Mutating a nanobody against a DUF1987 protein

The target is a DUF1987 domain-containing protein from a Bacteroidota bacterium.

Target sequence: MNPLSIKGTEDMPEVIMDKENGIFKVSGNSFSDDPISTFKPIFDWVDEYIKAPNSETVLEIKMNYMNTASSKQITELLMRFKKAEAASNVLVKWHYDKMDDDMKFDGETLKAVVQMNFDLLEY

Starting nanobody, numbered sequentially: QVQLVESGGGLVQSGDSLRLSCTASGRTEDILKMGWYRQAPGKRRELVADIFWSGWTIYADSVKGRFTISRDNTKDTVYLQMNSLKPEDTAVYYCNALDIGRLVQYWGKGTQVTVSS

Predicted structure:
């Protein structure tokens, strides 16, 4: 399964999805006026991955900023990975800057919503 | 606030079809998903189907291939087409919406579906 690599911009997150090396990372900024198109290639990759996932899947989320539309897409991303729980130990690692109370609260909110193994990690 | 209004429940015979609808009104911009849950007497409320803002859908295993969730162009109304109904589908069906901006679920008051043999 080929890796997915998307270079981040001020408006678009960096994304690394690599089954062979066990890397599942979304980071940077997400500030999209067309979030469905922005996330579609990521969702397509994840939908293929969950058909035969690794025994362990650690998804790392490290966002500097995301708007409400991006929050919807990040939440859906987590819920798509949740479908892998039938065949994989799935863990979400939500990284937040110690000075970013909003990102911490977003992580706590998402943890309550998705009902997945979910670690909140300060940096 | 968001209000959910269901319609389309009723009494049908086994093998029949029924279509439920649910319309959301109010501040709907933060809704991630809308869907249907059902509760039979003495049982827990269970997911039937969800449709996400993106168009992604999830179904309970017990209804896959028989039920279809869809929505209108405005995304404020969702439909549940229920085909090949069985007596075990008898339940109160509740519309649900998840607002991720407030971390709140909204519920309709429910509509009864009864499937006689």
């Amino acid at each position: 399964m080929n890796p997915l690599s998307i270079k981040g911009t001020e408006d678009m997150p960096e994304v690394i999805m690599d089954k062979e090396n066990g890397i599942f990372k979304v980071s940077g900024n997400s500030f999209s006026d067309d979030p469905i198109s922005t996330f579609k290639p990521i969702f397509d990759w994840v939908d293929e991955y969950i058909k035969a996932p690794n025994s362990e899947t650690v998804l790392e989320i490290k966002m500097n900023y995301m708007n409400t539309a991006s929050s919807k897409q990040i939440t859906e991303l987590l819920m798509r990975f949740k479908k892998a729980e039938a065949a994989s130990n799935v863990l979400v690692k939500w990284h937040y800057d110690k000075m970013d109370d909003d990102m911490k609260f977003d992580g706590e909110t998402l943890k309550a919503v998705v009902q997945m193994n979910f670690d909140l990690l300060e940096y | 606030q968001v209000q959910l209004v269901e319609s389309g429940g009723g009494l049908v015979q086994s093998g029949d079809s029924l279509r439920l609808s649910c319309t959301a009104s109010g501040r709907t911009e933060d809704i991630l998903k809308m869907g249907w849950y059902r509760q039979a007497p003495g049982k827990r409320r269970e997911l039937v189907a969800d449709i996400f803002w993106s168009g992604w859908t999830i179904y309970a295993d017990s209804v896959k291939g028989r039920f279809t969730i869809s929505r209108d162009n405005t995304k404020d109304t969702v439909y549940l087409q229920m085909n090949s109904l069985k007596p075990e589908d008898t339940a109160v069906y509740y519309c649900n919406a998840l607002d991720i901006g407030r971390l709140v679920q909204y519920w309709g008051k429910g509509t009864q579906v009864t499937v006689s043999s």

All structures and binding changes here are computed predictions, with no measurement to confirm them.

Problem: In round 1, what does I31W do in the nanobody's CDR1 loop?

Solution: The predicted effect is strongly negative, so the parent sequence stays. I31 only grazes target K72, and the mutant cannot be placed reliably on the target. So faint a contact does not explain the loss.

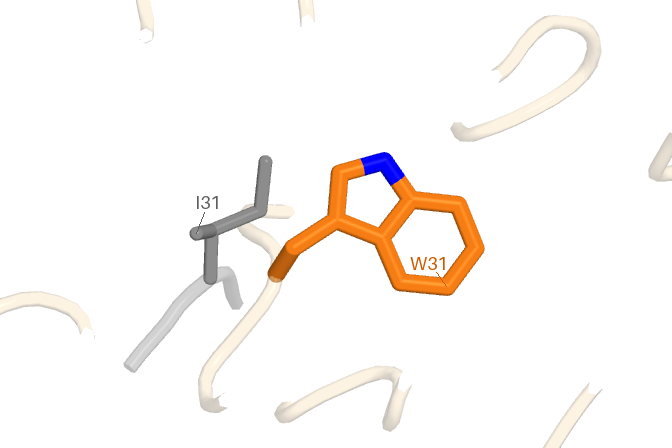
I31W, with the old side chain gray and the new one orange; target residues, blue in other close-ups, are too distant to appear. Dashes in these pictures mark polar contacts in a single prediction; only those that persist from model to model count as bonds in the text.

Problem: How do D30E in CDR1 and W53R in CDR2 fare together?

Solution: They are expected to hurt badly and are dropped. Binder D30 brushes target T68 and K72, while W53 rests against target P35 and K72. The mutant has no dependable pose. Arginine may repel the positive K72, though neither mutation is tested alone.

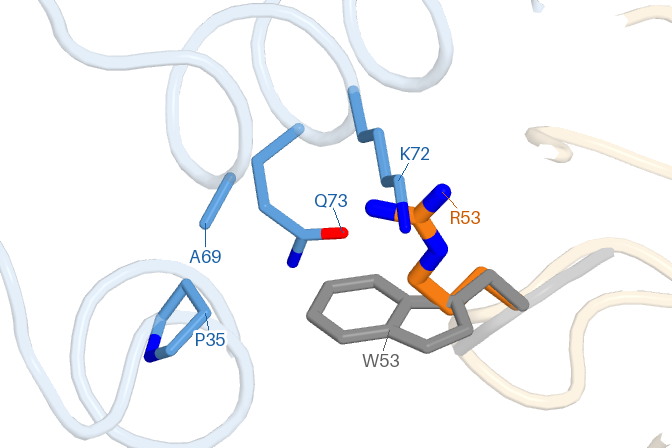
W53R overlaid on the parent pose, with target P35, A69, K72 and Q73.

Problem: What about L98M in CDR3?

Solution: Predicted binding falls sharply, and leucine stays. L98 lightly touches target V113, while methionine leaves the binding mode uncertain. Both are hydrophobic, so shape or flexibility may matter here.

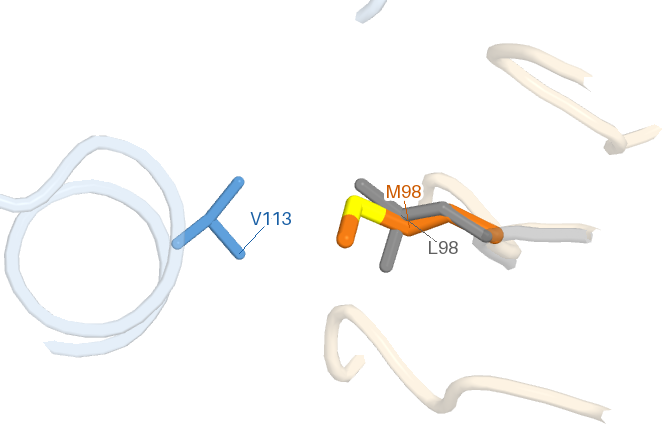
L98M overlaid on the parent pose, with target V113.

Problem: What happens with E29D and D30Y, neighbors in CDR1?

Solution: The predicted effect is positive, and both enter the parent sequence. Position 29 keeps its backbone hydrogen bond to target K72. Y30 packs against target T68, which aspartate only skimmed. The ring's broader surface may help, but either mutation could be responsible.

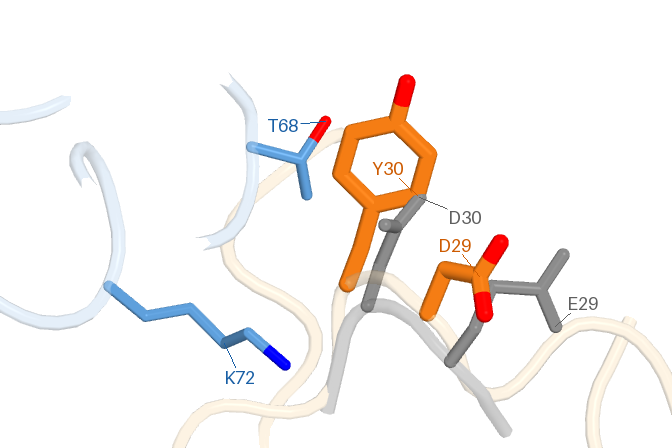
E29D and D30Y with target T68 and K72.

Problem: Does pairing L32V in CDR1 with W53E in CDR2 help or hurt?

Solution: It is expected to help, and both mutations carry forward. The shorter V32 still meets target K72 and T75 but no longer reaches M79. W53 lay against target P35, I36, A69, K72 and Q73; E53 keeps I36 and forms a salt bridge with K72. Charge pairing would fit both this round and the one with arginine, although neither isolates position 53.

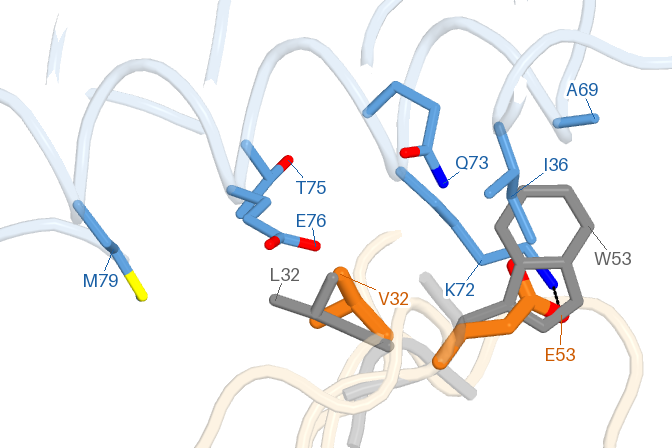
W53E and L32V with target I36, A69, K72, Q73, T75, E76 and M79.

Problem: What comes of Y30S in CDR1 with L103F in CDR3?

Solution: Predicted binding improves, so the parent sequence takes both. S30 trades tyrosine's packing on target T68 for glancing contact with T68 and K72. F103 keeps leucine's contacts with target T109 and A112 but loses V113. These changes do not account for the gain.

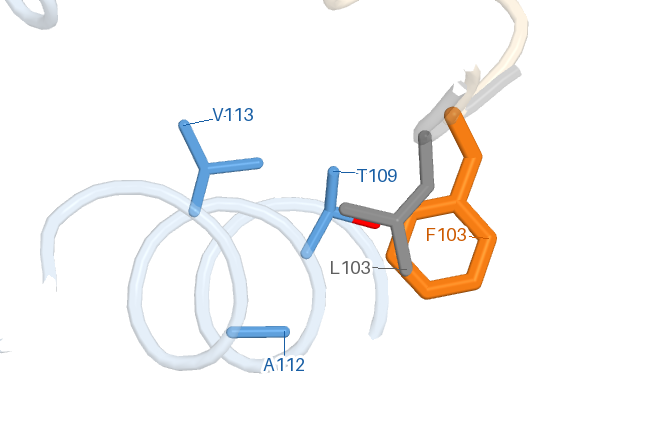
L103F with target T109, A112 and V113.

Problem: How does the nanobody respond to F52R in CDR2 and L98A in CDR3?

Solution: The predicted effect is very negative, and neither is kept. F52 sits against target E76 and M79, and L98 against target V113, but the mutant yields no trustworthy complex. Losing hydrophobic packing at either position could be the cause.

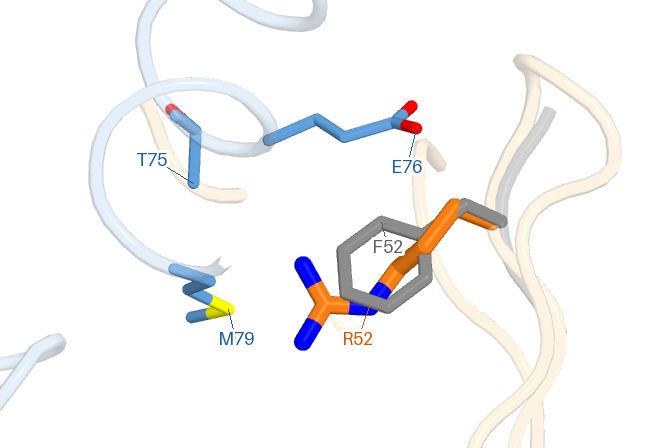
F52R overlaid on the parent pose, with target T75, E76 and M79.

Problem: Round 8 combines K33F in CDR1 with L98I in CDR3. What follows?

Solution: The pair is expected to hurt greatly and is discarded. K33 packs against target M79, whereas F33 meets target V113, which I98 also contacts, as leucine did. Losing the M79 contact or crowding V113 might explain it.

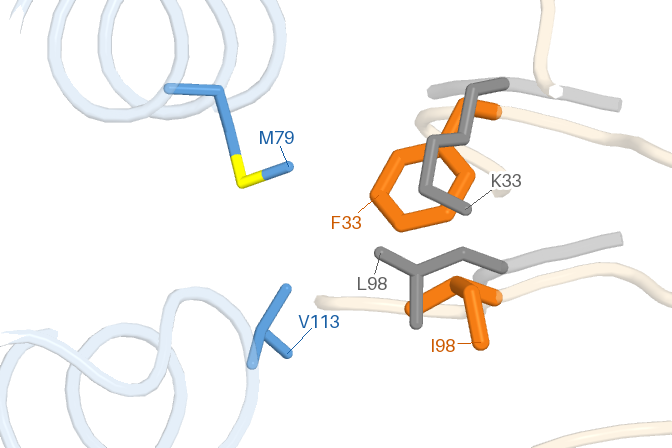
L98I and K33F with target M79 and V113.

Problem: What does V32T do in CDR1?

Solution: Its predicted effect is strongly negative, so valine remains. Both residues contact target K72 and T75. Elsewhere, binder I58, I100 and F103 gain target M79, L110 and F105 respectively, while binder K33 loses M79 and F103 loses A112. Threonine is about valine's size, suggesting that its polar hydroxyl suits this packed spot poorly.

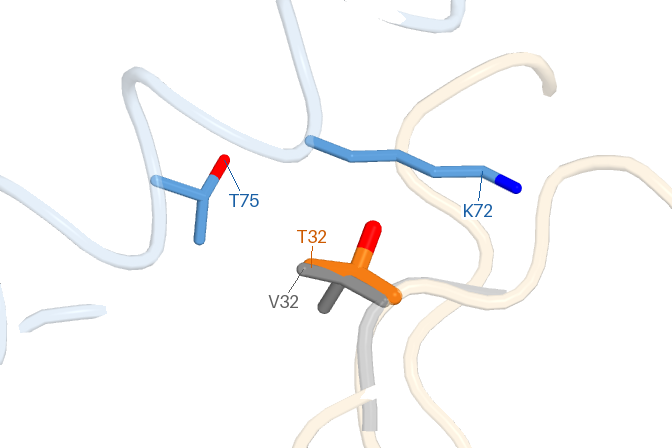
V32T with target K72 and T75.

Problem: What if CDR3 takes F103A?

Solution: This is expected to help and joins the parent sequence. A103 keeps target T109 and gives up A112. A large side chain seems unnecessary here, though the contacts do not reveal why alanine does better.

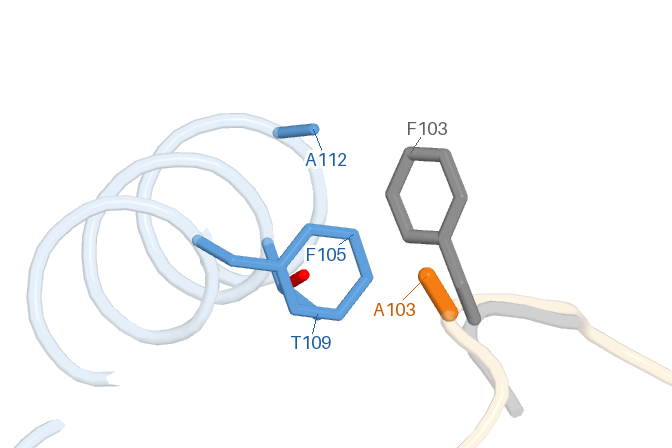
F103A with target F105, T109 and A112.

Problem: How do L98Y and G101S, both in CDR3, turn out?

Solution: Predicted binding drops steeply, and both are set aside. In the parent, L98 leans on target V113 and G101 grazes target F105; the mutant has no convincing placement. Tyrosine may be too bulky, or the loop may need glycine's flexibility.

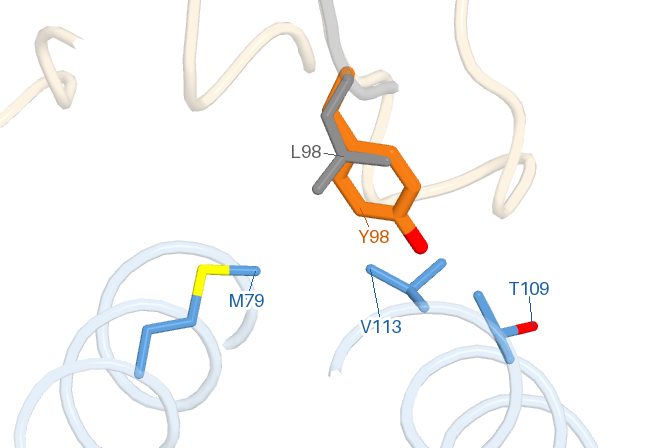
L98Y overlaid on the parent pose, with target M79, T109 and V113.

Problem: What is the effect of S54L in CDR2?

Solution: It is expected to hurt severely, so serine stays. S54 hydrogen bonds to target E76, and no reliable pose emerges with leucine. A larger side chain with no hydroxyl probably fits poorly beside that acid.

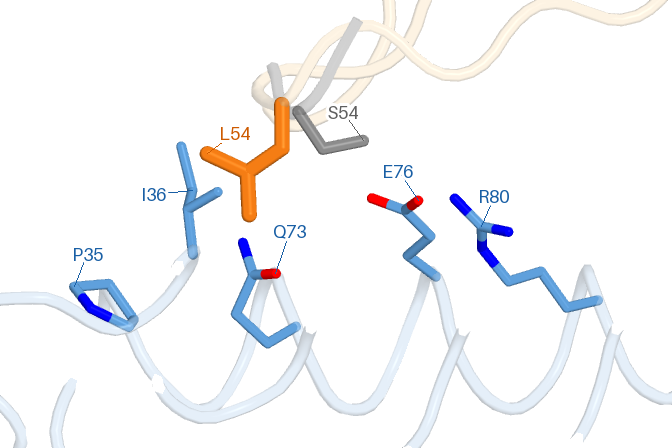
S54L overlaid on the parent pose, with target P35, I36, Q73, E76 and R80.

Problem: Where do D29F and K33E in CDR1 lead?

Solution: The predicted effect is heavily negative, leaving the parent sequence unchanged. F29 preserves the backbone hydrogen bond to target K72, but E33 loses lysine's packing on target M79 and finds no stable replacement. This echoes round 8, though D29F may share the blame.

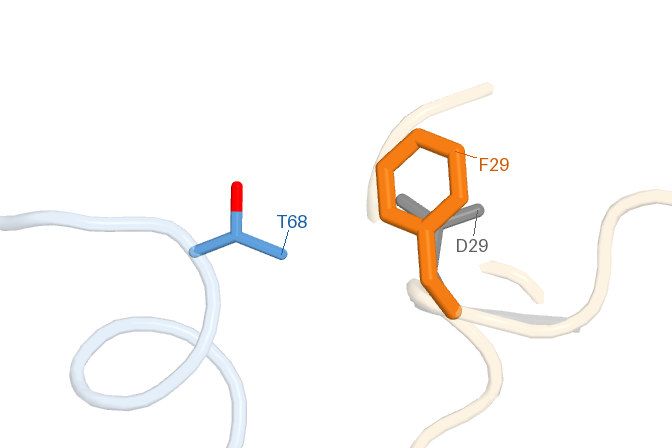
D29F with target T68.

Problem: How does W56D in CDR2 fare?

Solution: A large loss of binding is predicted, and tryptophan is retained. W56 spans target E76, M79, R80 and K83, while D56 just forms a salt bridge with K83. The pose shifts: binder K33 moves from target M79 to V113, A103 moves from target T109 to F105, I58 gains target K82, and F52 loses target E76. A charge pair apparently cannot replace the broad ring.

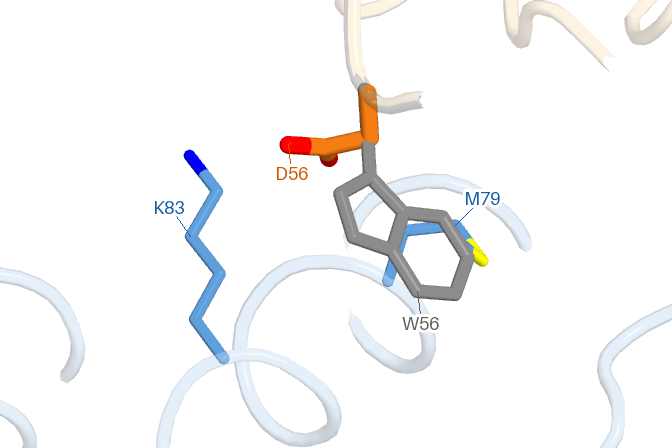
W56D with target M79 and K83, the parent nanobody overlaid on the new pose.

Problem: What do I100L and A103G do in CDR3?

Solution: They are expected to hurt a great deal and are not adopted. I100 only brushes target K72, T75 and T109, whereas L100 packs against target D106, T109 and L110. G103 loses alanine's packing on T109, merely skimming it and target F105. Binder I58 also replaces K33 against target M79. These losses, or a floppier loop, may outweigh the new packing.

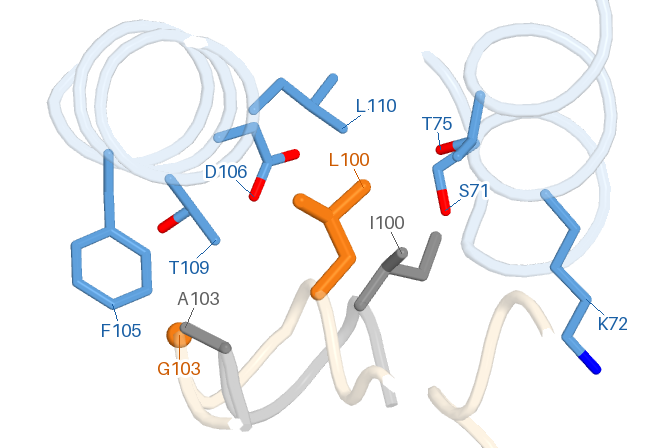
I100L and A103G with target S71, K72, T75, F105, D106, T109 and L110.

Problem: What about I31E in CDR1 alongside F52I in CDR2?

Solution: The predicted effect is sharply negative, so neither carries forward. I31 lightly touches target K72 and F52 covers target E76 and M79, but the mutant's placement is uncertain. The flat aromatic ring may matter, although position 31 was sensitive on its own in round 1.

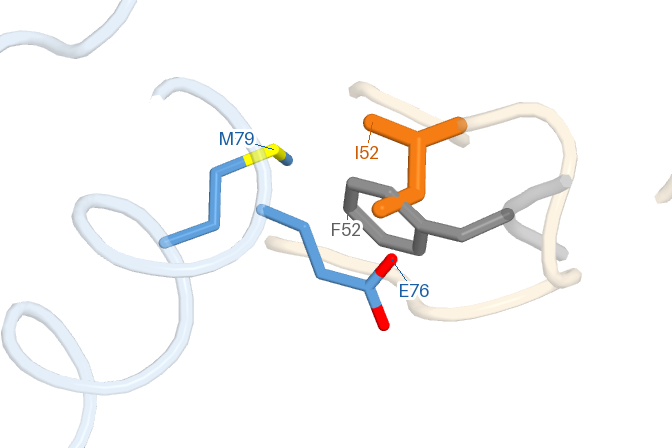
F52I with target E76 and M79.

Problem: What results from V32L in CDR1 with W56F in CDR2?

Solution: The pair is expected to hurt badly, and the parent sequence stands. L32 contacts target K72 and T75 just as valine does. F56 keeps target E76, R80 and K83 but loses M79. The smaller ring's shorter reach is a plausible cause, though V32L may contribute.

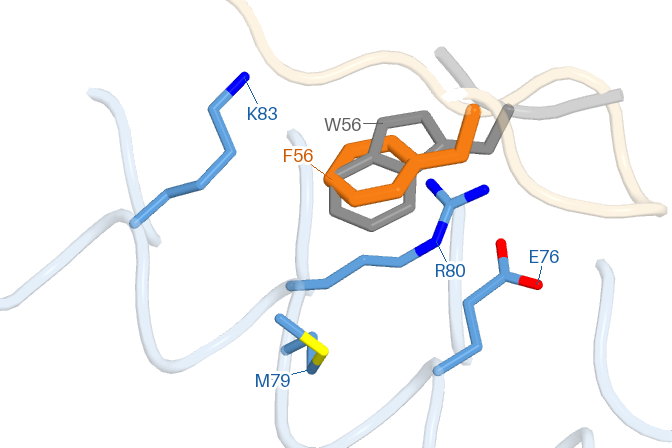
W56F with target E76, M79, R80 and K83.

The best design carries E29D, D30S, L32V, W53E and L103A relative to the start. It is predicted to bind far better than the starting nanobody, with a confidently modelled interface.

Final sequence: QVQLVESGGGLVQSGDSLRLSCTASGRTDSIVKMGWYRQAPGKRRELVADIFESGWTIYADSVKGRFTISRDNTKDTVYLQMNSLKPEDTAVYYCNALDIGRAVQYWGKGTQVTVSS

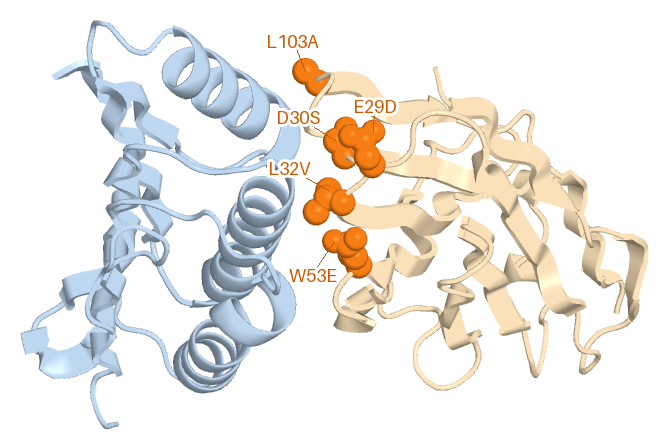
The final complex, with the target pale blue, the nanobody pale orange and side chains that differ from the start as orange spheres.

On this helical face of the target, the predictions favor a binder with tryptophan at 56 across target E76, M79, R80 and K83, and a small hydrogen-bonding serine at 54 beside E76. They also favor nonpolar valine at 32 against target K72 and T75, leucine at 98 against target V113, and a small alanine at 103 against target T109.

Paired mutations give more tentative support to an aromatic ring at binder position 52 and lysine at 33, both against target M79, and to an acid at 53 facing target K72. The backbone hydrogen bond from binder position 29 to K72 persists with every side chain tried there.

The predictions argue against shrinking binder W56, placing a bulky hydrophobic residue at 54, making 32 polar, or replacing L98 or I31, even though I31 hardly meets the target. They also caution against judging a mutation by added contact, since some variants gain packing and still fare much worse.